The target is a MarR family transcriptional regulator from Peptostreptococcus.

Target sequence: MELREFSSLLHRVKNLENRLSKNFEKNTGFSLTRYEMMMFLKEHNSCLQVDIQSYLKIDQAAITRHLKILEKKGLVTRVRNAKNNREIFVSLTDAARKELANCQLSSEENNEFIRLTIARQDLEELEDVLDRIEEILDK

Starting binder sequence: MSEEERLRREEEELEELIRAAGEALGKQIEKYRRYSEGVEERGLDNPENQAILDKLQREIEATGSFSQGLFREAEEVRRRRRRARR

Predicted structure:
């Protein structure tokens, strides 16, 4: 693959991601990143901030900014380790669990942000391609 | 049982342990916060109450370290599982 073909592909991916994320936020009220953070915490109850960061694969400044937004909204609690200021324990609040439940129920009833009519097989093939790319990048 | 199926079960077991550790961690954090707020409100900052707060914090640290180890194992299992699906 020539460099120009690769750069065009990356531009298309970035454009599609931006459009899908905007649509997701419009229909759910949460940025995609903050939704993924809240779901990760819901699935694991409480964890270290670095585990969330590893899951999202974003830098430390970005994870901190998102968690502070959620904390200000009363959706997470953060407890800093007194012996190691870099260790922050994060928990999802009951208010956040309620908001996530309401969001899921509303999206199932409305089904607007899930209106991607892509066949399940095509989505599975896309996931396989994404897995291969991630494996290459993680080497 | 195939390698992919064995790894899938291992991942599920790790996720169950992660959930349990996270539940314990959350309870420990809430207990620490309530106790700390109570001490602060009543002005009872003395060596006995500080020892209790220190113990609670050590429990949080131990559970957090255990949880972090489980997350690392789960990520490694997921990586191996992706290769097995090839």
């Amino acid at each position: 693959m020539e460099l120009r073909e690769f750069s065009s592909l990356l531009h298309r991916v970035k454009n599609l991601e931006n459009r899908l994320s905007k649509n997701f936020e419009k229909n759910t009220g949460f940025s995609l990143t903050r939704y993924e953070m809240m779901m990760f915490l819901k699935e694991h109850n409480s964890c270290l901030q670095v585990d969330i960061q590893s899951y999202l694969k974003i830098d430390q400044a970005a994870i901190t900014r998102h968690l502070k937004i959620l904390e200000k909204k009363g959706l997470v609690t953060r407890v800093r380790n007194a012996k190691n200021n870099r260790e922050i324990f994060v928990s999802l609040t009951d208010a956040a669990r309620k908001e996530l439940a309401n969001c899921q129920l509303s999206s199932e009833e409305n089904n607007e942000f899930i209106r991607l009519t892509i066949a399940r097989q095509d989505l599975e093939e896309l996931e396989d391609v994404l897995d291969r790319i991630e494996e290459i990048l993680d080497k | 049982m195939s390698e992919e199926e064995r790894l899938r079960r291992e991942e599920e077991e790790l996720e169950e342990l992660i959930r349990a550790a996270g539940e314990a961690l959350g309870k420990q954090i809430e207990k620490y916060r309530r106790y700390s707020e109570g001490v602060e409100e009543r002005g009872l900052d003395n060596p006995e109450n500080q020892a209790i707060l220190d113990k609670l914090q050590r429990e949080i640290e131990a559970t957090g370290s255990f949880s972090q180890g489980l997350f690392r194992e789960a990520e490694e299992v997921r990586r191996r599982r992706r290769r097995a699906r090839r």

All structures and binding outcomes here are computed, and none comes from an experiment.

## Trial 1: E15Q

E15, in the binder's first helix, hydrogen bonds to the target's H44. Engineered into the starting design, our baseline, the E15Q mutation is predicted to loosen binding. The model no longer places the binder with confidence, so there are no new contacts to read. Glutamine has nearly the shape of glutamate and can still hydrogen bond, which suggests that the charged carboxylate is the better partner for this histidine. E15 stays.

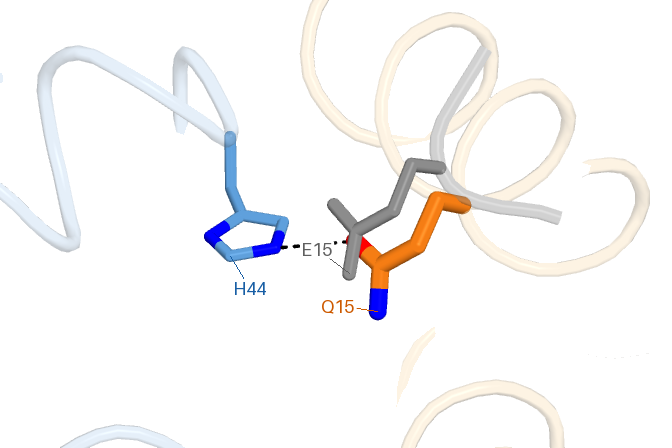
E15Q beside the target's H44, with the old side chain in gray, the new one in orange and target residues in blue. Dashes in these pictures mark polar contacts in a single prediction; some don't hold up in repeat predictions, and the text doesn't count them.

## Trial 2: F71W

F71, in the binder's second helix, rests against the target's F40, H44, C47 and D51. In terms of predicted binding, F71W is a step backward from the baseline. The docking becomes uncertain. A likely explanation is that the space among these residues accommodates a single ring but not the larger indole, and the baseline keeps F71.

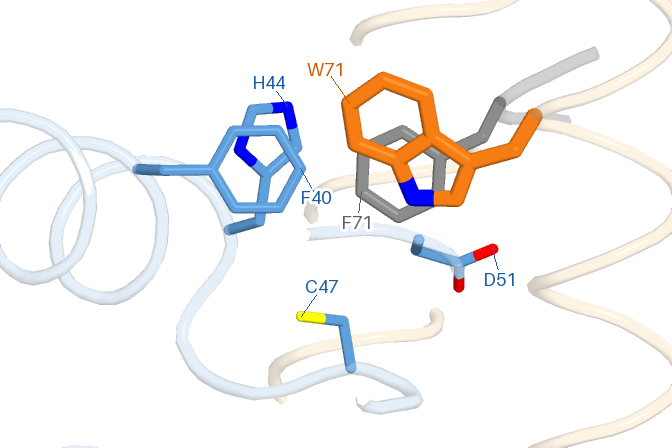
F71W with the target's F40, H44, C47 and D51.

## Trial 3: L25F and Q57N

L25, in the binder's first helix, lies against the target's S46, C47 and F89, while Q57, in the second, only grazes the target's R80, N81 and A82. With L25F and Q57N together, predicted binding goes down. No reliable arrangement of the complex emerges. Phenylalanine may crowd a site that leucine already fills, or the shorter asparagine may fall out of reach of the target. The two effects cannot be separated, and both mutations are dropped.

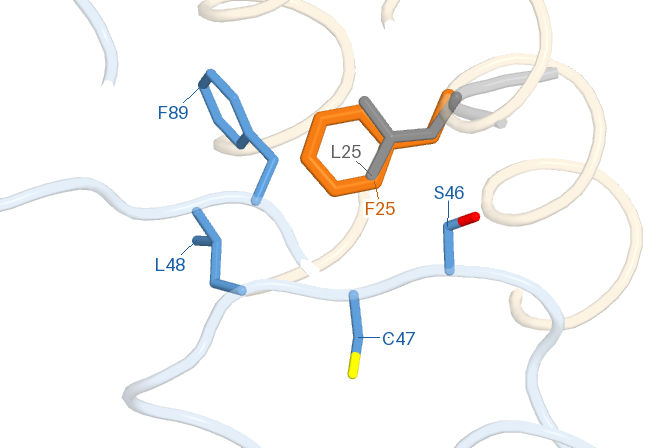
L25F with the target's S46, C47, L48 and F89.

## Trial 4: E13R

E13 sits in the binder's first helix and has no lasting contact with the target. Introduced into the baseline, the E13R mutation tightens predicted binding.

The arginine makes no lasting contact either, but the interface changes elsewhere. The binder's G22 forms a backbone-to-backbone hydrogen bond with the target's S46, its Q57 hydrogen bonds to the target's N81, and its Q68 settles against the target's D51. The effect is presumably indirect, perhaps through the charge reversal in a glutamate-rich stretch of the helix, though the contacts do not reveal how. E13R joins the baseline.

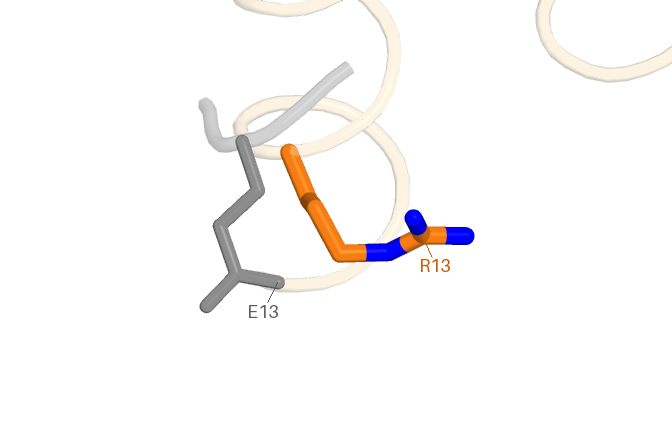
E13R, with no target residue near enough to be drawn.

## Trial 5: S67D

The binder's S67, in the second helix, just brushes the target's D51. For predicted binding, S67D is a large step backward from the baseline. The binder loses any well-defined position on the target. The mutation would put one carboxylate next to another, so repulsion from D51 is the natural suspect, along with the cost of partly burying a charge. The serine is retained.

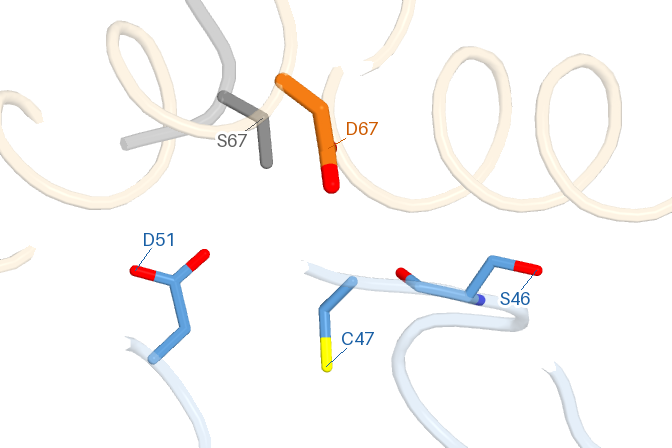
S67D with the target's S46, C47 and D51.

## Trial 6: D54W

D54, in the binder's second helix, makes only glancing contact with the target's K83. What happens to predicted binding with D54W is that it falls. For all its size, the tryptophan engages K83 no more than the aspartate does, and the G22, Q57 and Q68 contacts that the binder gained with E13R disappear. Losing a negative charge near the lysine, or adding bulk at the rim, may shift how the binder sits. D54 stays.

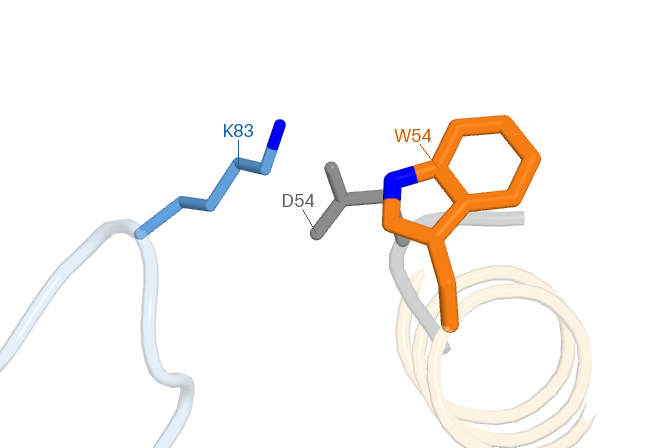
D54W beside the target's K83.

## Trial 7: R19E

R19, in the binder's first helix, lies along the target's E43 and has a backbone hydrogen bond with the target's N45. Built into the baseline, the R19E mutation is predicted to loosen binding greatly. The model cannot settle on a placement for the binder. A backbone bond does not in itself require arginine, so the likelier cause is the replacement of a long, positive side chain with a negative one beside E43. As with S67D, bringing an acid up to a target acid fares badly, and R19 is kept.

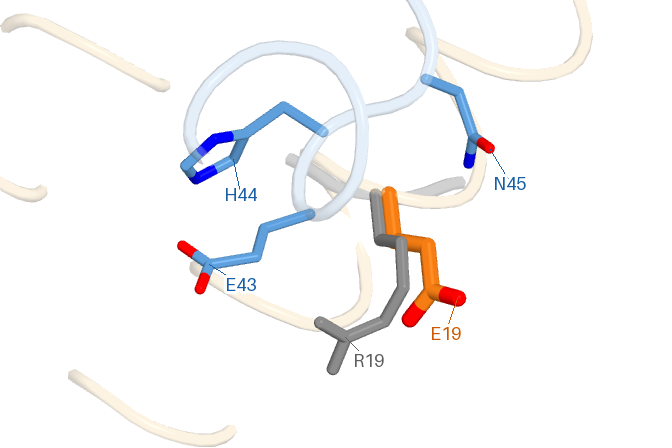
R19E with the target's E43, H44 and N45.

## Trial 8: Q68H

The binder's Q68, in the second helix, rests against the target's L48 and D51. In terms of predicted binding, Q68H is an improvement over the baseline.

The histidine keeps both contacts and adds a hydrogen bond to D51. Imidazole seems well suited to this mixed surface, since it offers a flat ring to the leucine and an NH donor to the aspartate. Elsewhere, the binder's E61 is no longer close to the target's E87, which may relieve some repulsion. Q68H is carried forward.

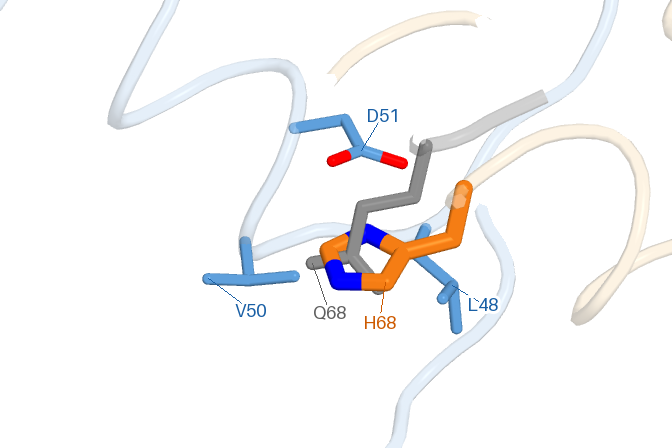
Q68H with the target's L48, V50 and D51.

## Trial 9: H68M

The next mutation, H68M, replaces that same binder histidine, which touches the target's L48 and hydrogen bonds to D51. Predicted binding goes down sharply.

Methionine still reaches L48 but loses D51 altogether. The binder's R78 also leaves the target's Y55, and its E61 is again near the target's E87. Taken together, the three residues tried at position 68 suggest that hydrophobic contact is not enough: glutamine touches D51, histidine bonds to it, and methionine has no donor to offer. H68 remains in the baseline.

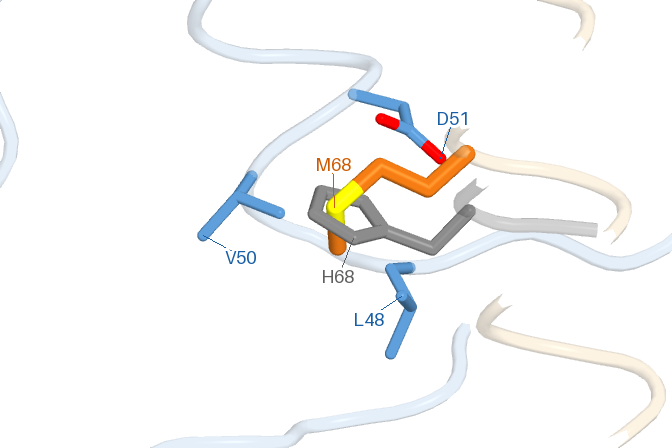
H68M with the target's L48, V50 and D51.

## Trial 10: F71I

The binder's F71 still lies among the target's F40, H44, C47 and D51. Engineered into the baseline, the F71I mutation weakens predicted binding.

Of those partners, isoleucine keeps only D51, and the rest of the interface adjusts. The binder's G22 trades its backbone-to-backbone bond for a different backbone hydrogen bond to the target's S46, G26 bonds to S46 too, and Y32 reaches the target's V79. Meanwhile the binder's R19 and R78 lose the target's E43 and Y55, respectively. A short, branched side chain probably cannot span this site as a flat ring does, so F71 is kept.

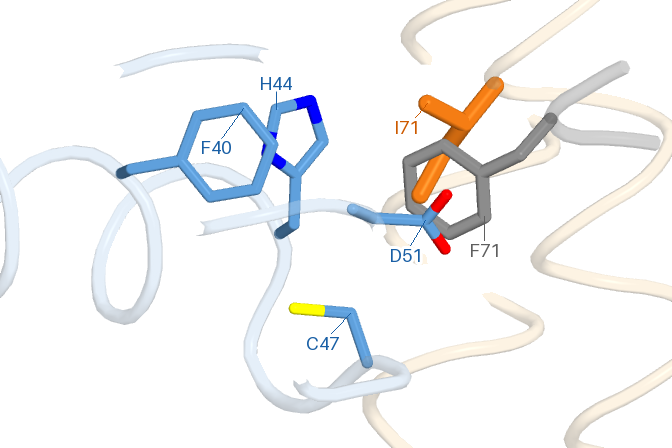
F71I with the target's F40, H44, C47 and D51.

## Trial 11: R82K

R82, near the end of the binder's second helix, forms a salt bridge with the target's D138. In terms of predicted binding, R82K is neither a gain nor a loss relative to the baseline. The lysine only skims D138. Either this peripheral salt bridge contributes little, or a positive charge in the vicinity is sufficient. The mutation is not adopted.

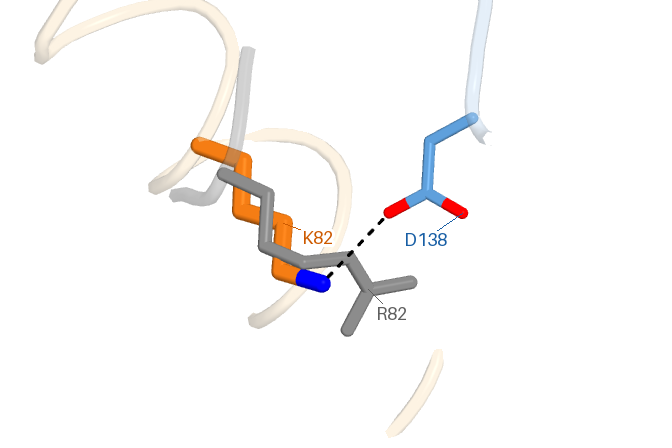
R82K beside the target's D138.

## Trial 12: Q57M and F71H

Both positions are in the binder's second helix. In the current baseline Q57 only grazes the target's A82, while F71 contacts the target's F40, H44, C47 and D51. With Q57M and F71H together, predicted binding goes up.

M57 now lies against the target's N81, and H71 keeps F40, H44 and D51 while giving up C47. The binder's Y32 gains contact with the target's V79, although its E61 is back near the like charge of the target's E87. Methionine may fit the N81 loop better, and histidine preserves a single flat ring, unlike tryptophan or isoleucine, while adding polarity near D51. Neither mutation is tested alone, so the credit belongs to the pair, and both enter the baseline.

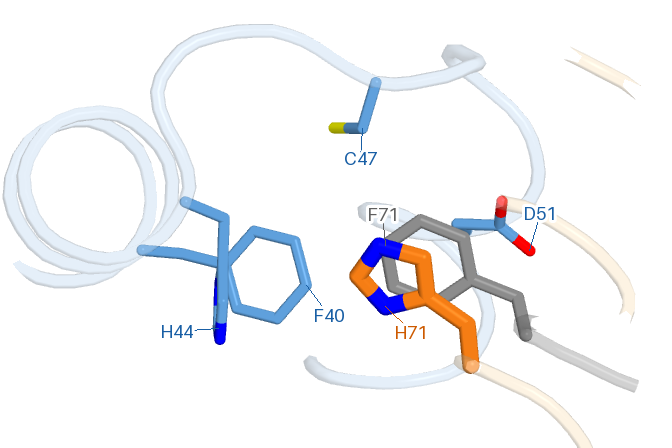
F71H with the target's F40, H44, C47 and D51.

## Trial 13: E11D and Y35F

E11 and Y35 lie in the binder's first helix, and neither has a persistent contact with the target. Introduced together, the E11D and Y35F mutations preserve predicted binding. The new side chains also stay clear of the target, so a neutral result is unsurprising for two conservative changes. The baseline is unchanged.

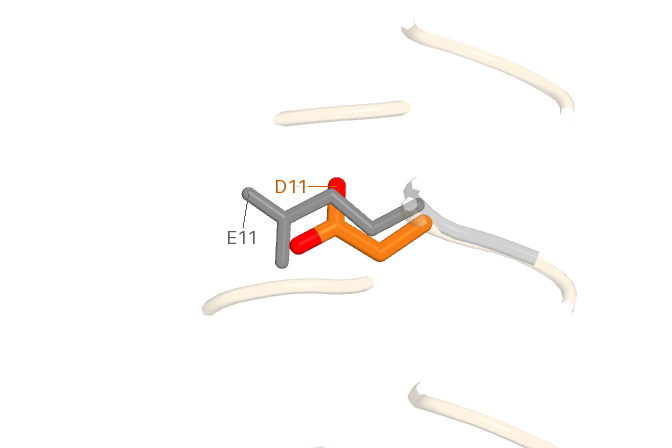
E11D, with no target residue close enough to appear.

## Trial 14: I60M

The binder's I60, in the second helix, sits against the target's F89. For predicted binding, I60M is roughly level with the baseline.

Methionine touches both F89 and V79 of the target. The binder's M57 also reaches F89, and its E75 forms a salt bridge with the target's K57, but its I29 loses V79. The hydrophobic contact appears to be largely redistributed among neighbors, and the added contacts bring no clear benefit. I60 stays.

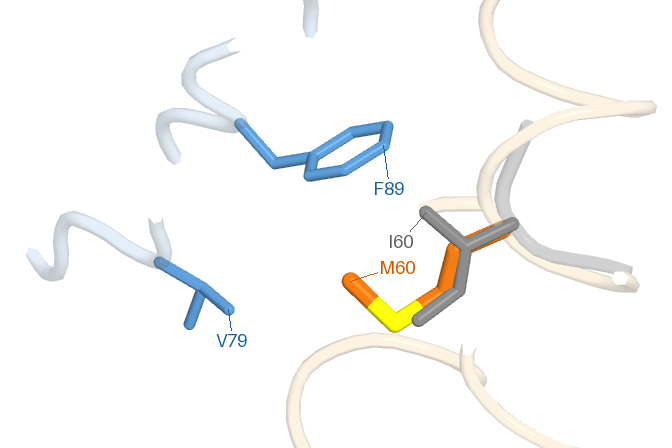
I60M with the target's V79 and F89.

## Trial 15: E75L

E75, in the binder's second helix, has no consistent partner on the target in the baseline. With E75L, predicted binding stays put. The leucine just brushes the target's S54, and the binder's R58 is no longer near the like charge of the target's K83. The leucine probably buries too little surface to matter, and it is not carried forward.

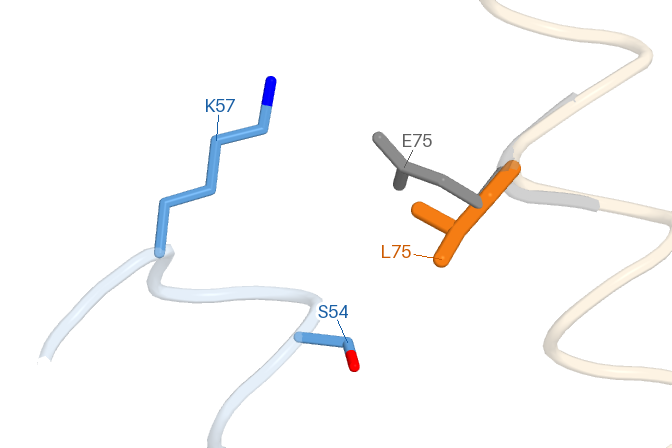
E75L with the target's S54 and K57.

## Trial 16: R83A

R83, at the end of the binder's second helix, lies against the target's E135 and forms a salt bridge with it. Engineered into the baseline, the R83A mutation leaves predicted binding about the same. Alanine retains only a faint contact with E135. The salt bridge therefore seems dispensable, perhaps because water competes for it and neighboring arginines still face this acidic helix. The baseline keeps R83.

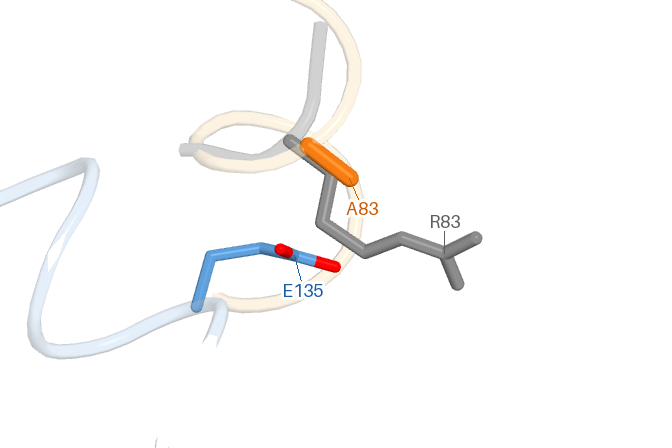
R83A beside the target's E135.

## What the target wants from a binder

The best design carries E13R, Q57M, Q68H and F71H. It is predicted to bind far better than the starting design, and its interface is modelled with confidence.

Final binder sequence: MSEEERLRREEERLEELIRAAGEALGKQIEKYRRYSEGVEERGLDNPENQAILDKLMREIEATGSFSHGLHREAEEVRRRRRRARR

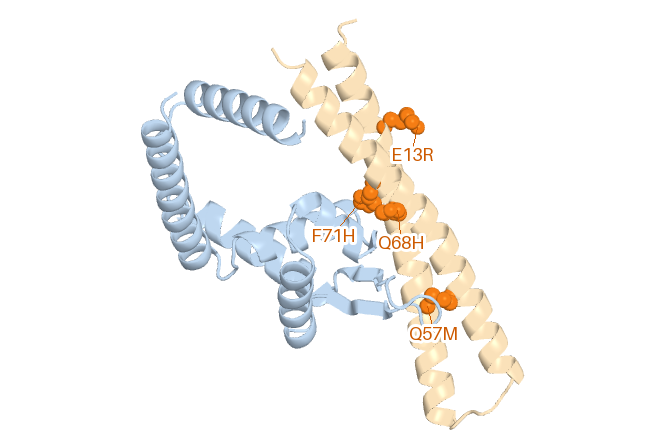
The final complex, with the target in pale blue, the binder in pale orange and the side chains that differ from the start as orange spheres.

The predictions favor a close chemical match to the target surface from F40 to D51. On the binder, that means glutamate at 15 for H44, arginine at 19 beside E43, and histidine at 68 to cover L48 and hydrogen bond to D51. Position 71 appears to want a single aromatic ring, either phenylalanine or, in the best design alongside M57, histidine. Arginine at 13 also helps, without a direct contact.

The target's V79 and F89 form a hydrophobic patch covered by the binder's L25, I29, Y32, R33 and I60, with methionine equally acceptable at 60. The binder's C-terminal arginines meet the target's acidic helix from D128 to D138, but the salt bridges from positions 82 and 83 can each be given up with little predicted cost.

Above all, the predictions argue against acids at binder positions 19 and 67, next to the target's E43 and D51, and against methionine at 68, which abandons D51. They also disfavor glutamine at 15, tryptophan at 54, tryptophan or isoleucine at 71, and the combination of L25F with Q57N.